The target was the DNA-binding protein HU, a small bacterial protein that binds DNA as a dimer; the chain modelled may be only one domain of it. The binder was a 79-residue minibinder built from four helices.

Target sequence: MTRSQMIETVARKTGFTEAQVETTMDAMFDQIADCLRADEKVTIAGFGRFEMRPRKPKAYTNPKTKVSSQLESTSIPGFKASGRFKQKLEAGKKSVEETA

Starting design: GSEEELFAFNFNELSPEVEEGMEKVMDYFVETGDPEKAIDFAVELAKKMPPKKRREAQKLKLYAGTLVMMMVMMMEEAQ

This is the structural model for those sequences.
Amino acid sequence: MTRSQMIETVARKTGFTEAQVETTMDAMFDQIADCLRADEKVTIAGFGRFEMRPRKPKAYTNPKTKVSSQLESTSIPGFKASGRFKQKLEAGKKSVEETA
Amino acid sequence: GSEEELFAFNFNELSPEVEEGMEKVMDYFVETGDPEKAIDFAVELAKKMPPKKRREAQKLKLYAGTLVMMMVMMMEEAQ
């Protein structure tokens, strides 16, 4: 499902225009990003919490310098699900673990 | 105007009714795995709100529906 299709679906079902939905989506994303840049967590009731976490560089042994010291650090946005959402996500991950 | 405040979403300014409704929609989305049904559910919750809470009803369906699709997007990007 593309971003445009998602926006169109919300607009059609809620009665807002696509531009209004897109503006709202961008505002949500920007607010989450701003809080994460300030190292603040964003909690959405019933859904979960966004927070920054460090990227794990374990496989990054070979940038040109080769020494794994990595690395950097790139922090990435992470999401911590509420208890019910977490249970559903964990069930999906079990399937992946079995096949990998 | 006040209409533009509707689209300038702020997590910290949600009324209890909107926040509770969003939570119900998100729980429904997680349980069903169906984003379109979750948005329909948000619309139905908004319709049940009294006329004096029309602003909250608009916020509920817009914010919950948009958030559901944002989460679908994030889940697809995680693949």

The site combined a greasy surface with a charged rim. Phe16, Val21, Met25, Met28, Phe29, Phe47, Phe79, Phe85 and Leu89 supplied most of the nonpolar surface, while Arg12, Lys13, Arg84 and Lys88 supplied positive charge. In the starting model, the binder's helix 4 ran across much of this site, helices 2 and 3 covered other parts, and helix 1 and its following loop reached the target's Gln20–Gln31 helix. Every complex here was a computed model, and each outcome was a score of that model, not a measurement. Whether any of these designs binds is unknown.

The variant T66V/M71A, with both substitutions in helix 4, was predicted to be beneficial and became the baseline. Val66 kept Thr66's contacts with the target's Thr24, Met25 and Met28. Met71 had touched target Phe47 and Phe50; Ala71 touched Phe47 and Phe85 instead. A plausible reason is that nonpolar Val66 suited its largely greasy surroundings better than a hydroxyl.

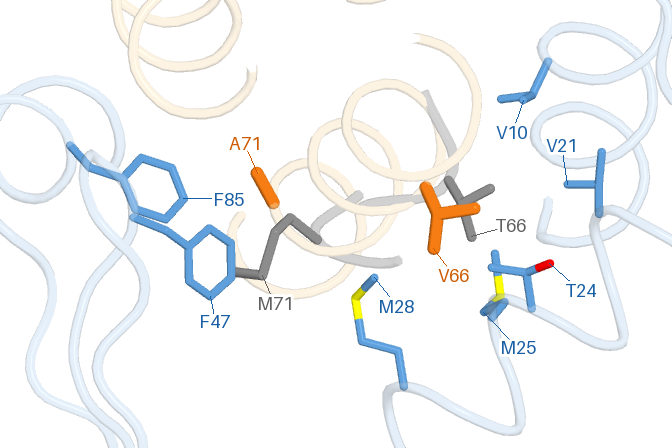
T66V/M71A with the old side chains in gray, the new ones in orange, and target residues including Thr24, Met28, Phe47 and Phe85 in blue. These views use one predicted model apiece and draw its polar contacts as dashes; the text goes by what most predictions agree on, which may be fewer bonds.

M26Q/M75S, in helices 2 and 4, came out far behind the baseline in the prediction, so the baseline stayed. Met26 had rested on the target's Gly46 and Phe47, and Met75 on Phe85 and Leu89. Neither replacement could be placed with any certainty. Both swaps put polar groups where greasy ones had met aromatic or aliphatic surface, which probably weakened the modelled interface.

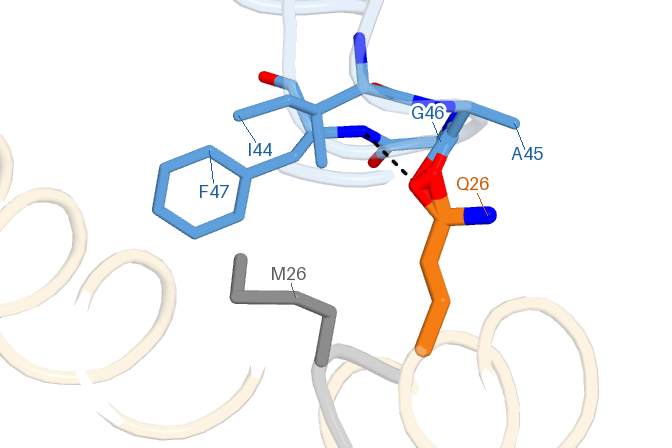
M26Q beside the target's Ile44, Ala45, Gly46 and Phe47.

F7Y/V72A/M75V, one substitution in helix 1 and two in helix 4, ranked higher and became the new baseline. Tyr7 kept Phe7's contacts with the target's Phe16 and Gln20 and added a hydrogen bond to Gln20. Ala72 gave up Val72's contact with target Met6, and Val75 kept Met75's contact with Leu89 but not the one with Phe85. With gains and losses mixed, the contacts did not show which substitution helped.

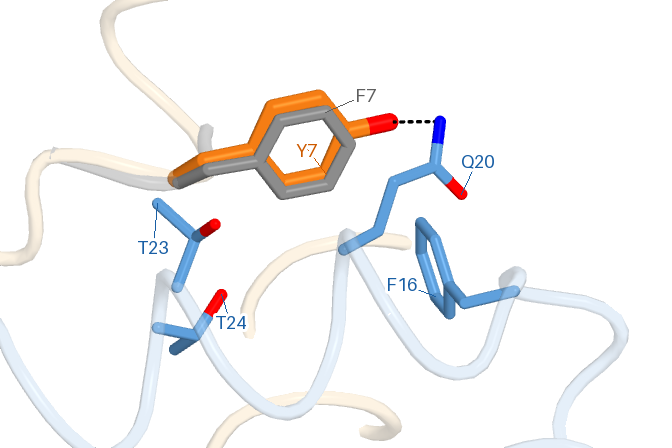
F7Y near the target's Phe16, Gln20, Thr23 and Thr24.

For I39A/L62Q/E76Q, in helices 3 and 4, the predicted effect was strongly negative, and the baseline was retained. Ala39 still met target Lys13, and Gln76 kept Glu76's side-chain hydrogen bond to the backbone of target Met1. Gln62 gained a hydrogen bond to Thr24 but lost Leu62's contact with Val21. A polar amide in a mostly greasy patch may have cost more than its hydrogen bond returned.

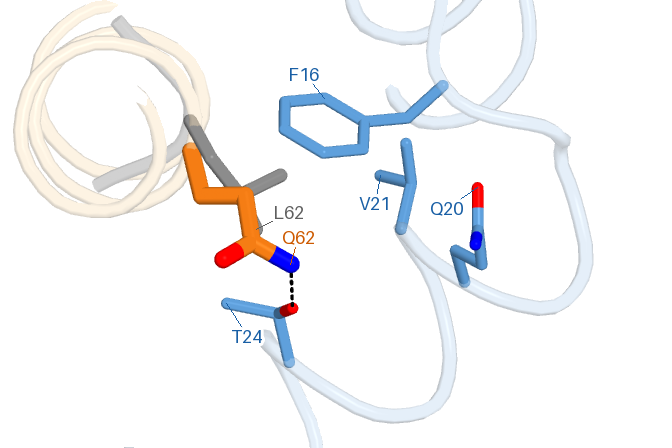
L62Q beside the target's Phe16, Gln20, Val21 and Thr24.

E4A/V30I/Y63L, in helices 1, 2 and 4, was a predicted gain and replaced the baseline. Position 4 had no steady target contact before or after. Ile30 held Val30's contacts with the target's Arg84 and Phe85, while position 63 moved from Thr24 to Met28. Tyr7 shifted too, losing Phe16 and its hydrogen bond to Gln20 but reaching Thr24. Leu63 against Met28 is a reasonable nonpolar match, though its share of the gain was not isolated.

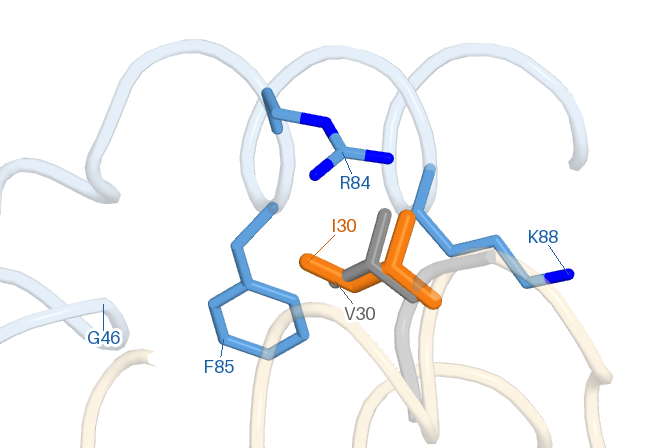
V30I beside the target's Gly46, Arg84, Phe85 and Lys88.

G65A/V75M, both in helix 4, ranked lower than the baseline, which was kept. Gly65 had only grazed the target's Val10, whereas Ala65 rested on it. Met75 touched Phe85, Lys88 and Leu89, where Val75 had touched Lys88 alone. More contact thus came with a worse prediction, and the contact list did not explain why.

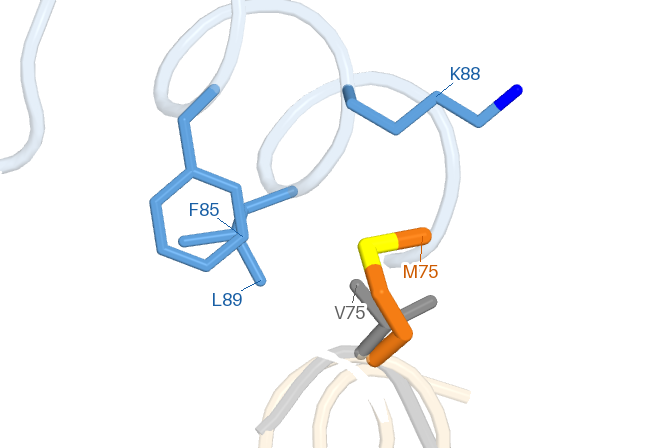
V75M beside the target's Phe85, Lys88 and Leu89.

M26W/D27E/L62I, two substitutions in helix 2 and one in helix 4, was predicted to be strongly deleterious, leaving the baseline in place. Trp26 kept Met26's contacts with the target's Gly46, Phe47 and Phe85 and added a side-chain hydrogen bond to Gly46's backbone. Ile62 also kept its predecessor's contacts. Glu27, however, lost Asp27's salt bridge with Arg84. That loss may have contributed, since the longer acid kept the charge but not the pairing.

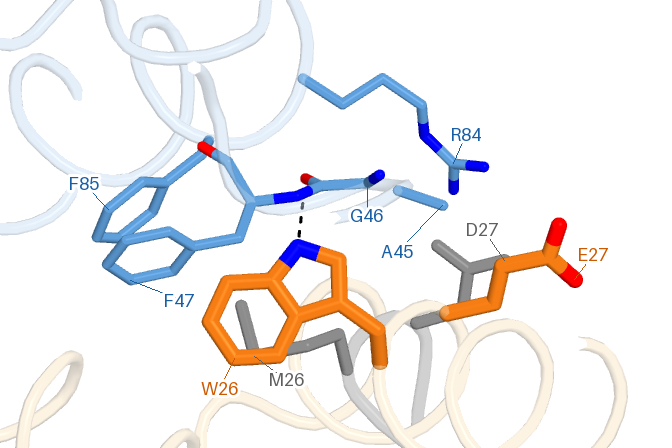
M26W/D27E beside the target's Ala45, Gly46, Phe47, Arg84 and Phe85.

Y7F/M22I/Q79S, in helix 1, helix 2 and the C-terminal loop, was predicted to be neutral and was not carried forward. Phe7 kept contact with the target's Gln20, Thr23 and Thr24. Ile22 still only brushed Ile44 and Ala45, and Ser79 lost Gln79's contact with Gly92. Tyr7 no longer had a hydrogen bond to lose in the baseline, which may be why removing its hydroxyl mattered little.

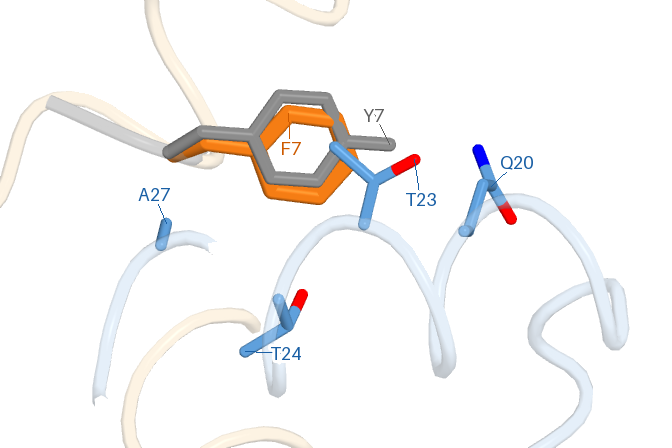
Y7F near the target's Gln20, Thr23, Thr24 and Ala27.

L62Y/V66M/M69E, all in helix 4, came out far behind in the prediction, and the baseline stood. The replaced residues had covered a broad stretch of target: Leu62 on Phe16, Val21 and Thr24; Val66 on Met25 and Met28; Met69 on Met1, Met6, Thr9 and Val10. None of the new side chains was placed confidently. Glu69 would have brought a negative charge into a largely nonpolar area, a likely contributor.

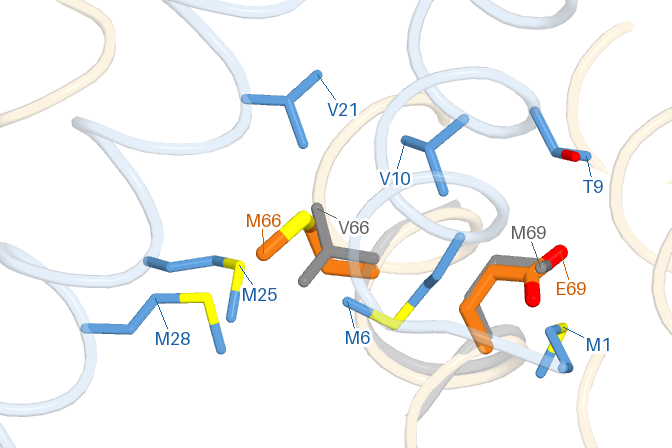
V66M/M69E beside target residues including Met1, Met6, Val10, Met25 and Met28.

L63Q/A72L/V75Y, again all in helix 4, was a large predicted loss against the unchanged baseline. Gln63 only skimmed the target's Thr24 and Met28, where Leu63 had sat firmly on Met28. Leu72 gained contact with Met1 and Met6, and Tyr75 exchanged Lys88 for Leu89. Replacing a greasy side chain with a polar one beside Met28 may have hurt, but the three effects could not be separated.

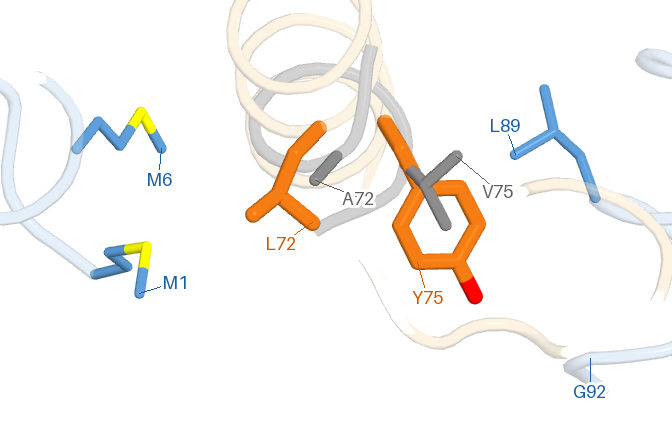
A72L/V75Y near the target's Met1, Met6, Leu89 and Gly92, with the old binder laid onto the new pose.

G65A/A72V, in helix 4, had a negative predicted effect, and the baseline was kept. Ala65 settled against the target's Val10, while Val72 lost even Ala72's glancing contact with Met1. The binder's Ile39 also lost its contact with Val10. The contacts left the cause open.

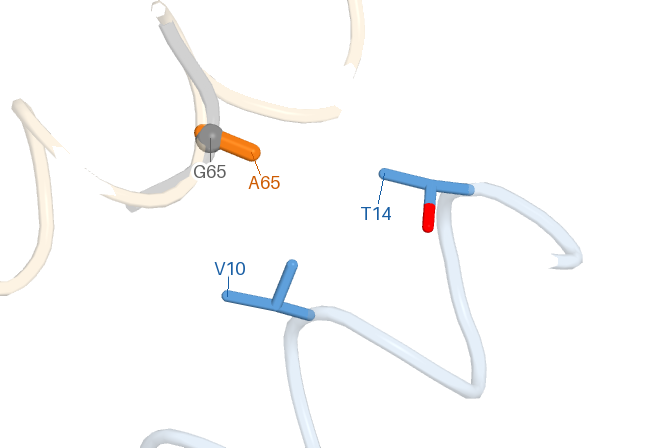
G65A beside the target's Val10 and Thr14.

Y7R/M73N, in helices 1 and 4, ranked about level with the baseline and did not replace it. Arg7 kept only Thr23 of the three target residues Tyr7 had touched, Gln20, Thr23 and Thr24. Asn73 kept Met1 but lost Met6. The contacts did not explain why these losses carried so little predicted penalty.

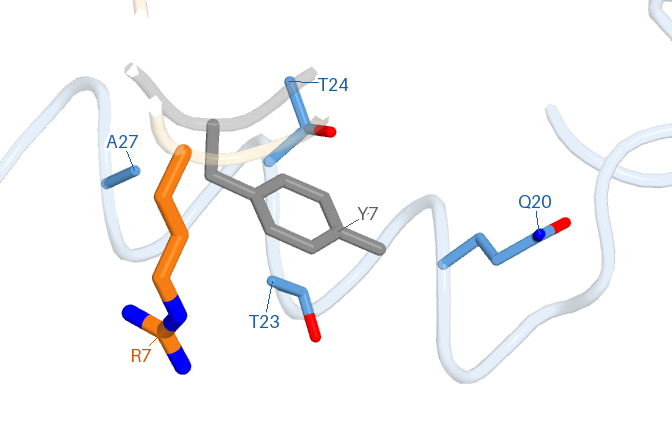
Y7R near the target's Gln20, Thr23, Thr24 and Ala27.

Y7I/A71L/E76M, with one substitution in helix 1 and two in helix 4, was predicted to be strongly deleterious; the baseline remained. Ile7 touched only the target's Thr23. Leu71 kept Phe47 but lost Phe85, and Met76 lost Glu76's hydrogen bond to Met1's backbone. Methionine cannot replace that side-chain hydrogen bond, one possible cause among several.

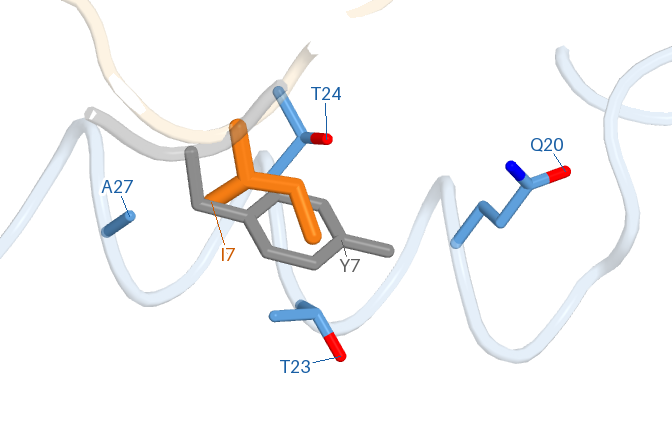
Y7I near the target's Gln20, Thr23, Thr24 and Ala27.

A71M/V75M, both in helix 4, ranked far lower, so nothing was carried forward. Met71 touched the same target residues as Ala71, Phe47 and Phe85, and Met75 swapped Lys88 for Phe85 and Leu89. Meanwhile the binder's Met26 lost both Phe47 and Phe85. The larger side chain at position 71 may have crowded Met26 away from the surface they shared.

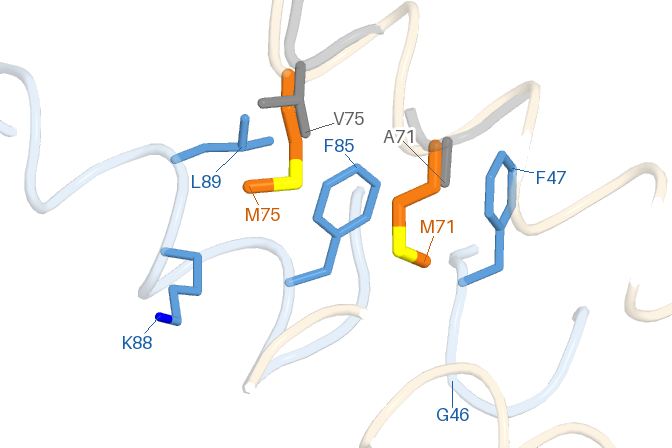
A71M/V75M beside the target's Gly46, Phe47, Phe85, Lys88 and Leu89.

G65A/V66T/A71M, a helix 4 trio, was another large predicted loss, and the baseline held. Ala65 merely skimmed the target's Val10 and Thr14. Thr66 kept Val66's contacts with Met25 and Met28, and Met71 kept Ala71's with Phe47 and Phe85. Met26 again lost both phenylalanines, which is consistent with crowding by Met71.

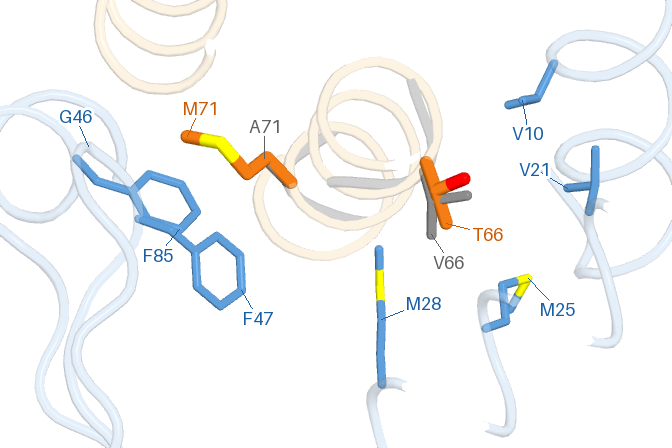
V66T/A71M beside target residues including Met25, Met28, Phe47 and Phe85.

G33Q/L67Y/V75W, one substitution in a loop and two in helix 4, fell far behind the baseline in the prediction, and the baseline was kept. Gln33 brushed the target's Leu89 and Val96 instead of Lys88. Tyr67 kept Ile44 and gained Met28 but lost Phe47, while Trp75 moved from Lys88 to Leu89. Three larger side chains may have been hard to accommodate together.

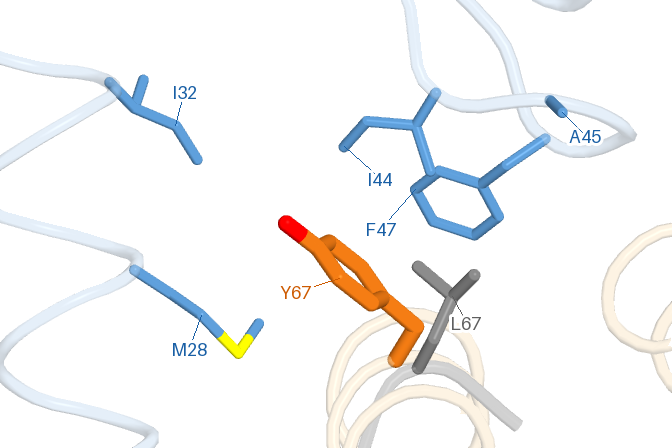
L67Y beside the target's Met28, Ile32, Ile44, Ala45 and Phe47.

N12Q/E31Y, in the loop after helix 1 and in helix 2, was predicted to be neutral, so the baseline did not change. Gln12 kept a side-chain hydrogen bond to the backbone of target Lys41 but lost the one to Thr43. Tyr31 lost Glu31's contact and salt bridge with Arg84. Asp27 still paired with Arg84, which may have made the second acid dispensable.

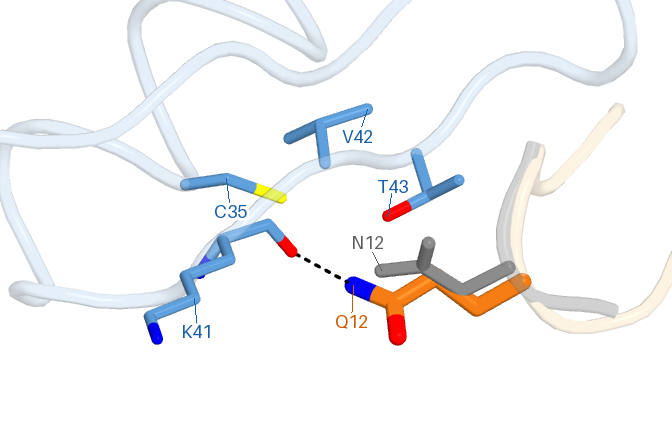
N12Q near the target's Cys35, Lys41, Val42 and Thr43.

Y7H/D27Q/I39F, in helices 1, 2 and 3, came out behind the baseline, which again stood. His7 kept Tyr7's contacts and gained a hydrogen bond to the target's Thr24. Phe39 added Thr9 to Ile39's contacts with Val10 and Lys13. Gln27, being uncharged, could not keep Asp27's salt bridge with Arg84, and this may have outweighed the additions.

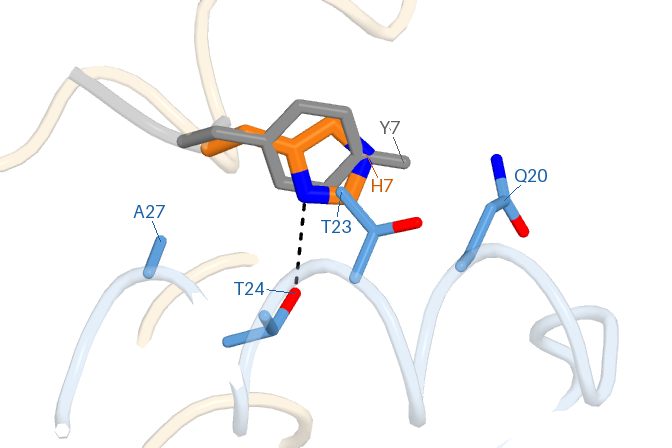
Y7H near the target's Gln20, Thr23, Thr24 and Ala27.

The overall best was therefore the E4A/V30I/Y63L variant, which also carried T66V, M71A, F7Y, V72A and M75V. It was predicted to be far better than the starting design.

Final design: GSEAELYAFNFNELSPEVEEGMEKVMDYFIETGDPEKAIDFAVELAKKMPPKKRREAQKLKLLAGVLVMMAAMMVEEAQ

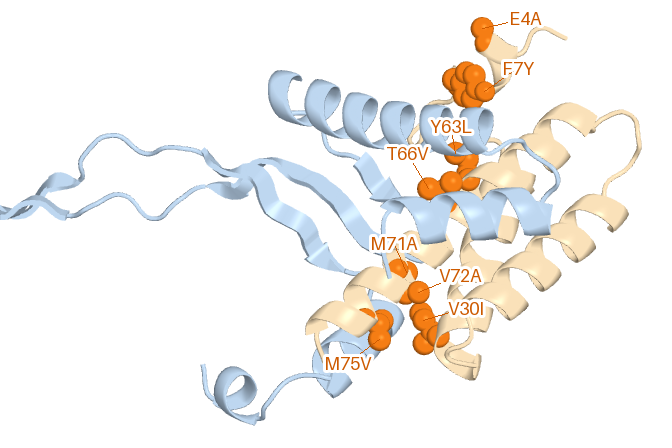
The whole final complex, with the target in pale blue, the binder in pale orange, and side chains that differ from the start as orange spheres.

The predictions favor a binder whose helix 4 lays a nonpolar face across this target. Leu62, Leu63, Val66, Leu67 and Met69 carried much of that face, and variants placing polar or charged groups at 62, 63, 66 or 69 ranked far lower, always alongside other substitutions. Greasiness alone was not enough: L62I, V66M and L67Y also appeared in strongly losing variants. Position 71 favored small alanine facing Phe47 and Phe85, as every variant with Leu or Met there lost heavily. Val75 was favored over the larger or polar alternatives tried, and Gly65 over alanine, though neither effect was isolated.

In helix 2, Met26 suited the Gly46, Phe47 and Phe85 surface better than Gln or Trp in the combinations tried. Asp27 is worth keeping opposite Arg84, since both variants that lost its salt bridge ranked lower; Glu31 seemed less critical. Ile39 remained the favored choice near Val10 and Lys13. Position 7 was more tolerant, with Phe and Arg appearing in neutral variants, but Ile and His in losing ones. Above all, the predictions caution against adding bulk merely to gain contacts: several variants touched more of the target and still ranked lower.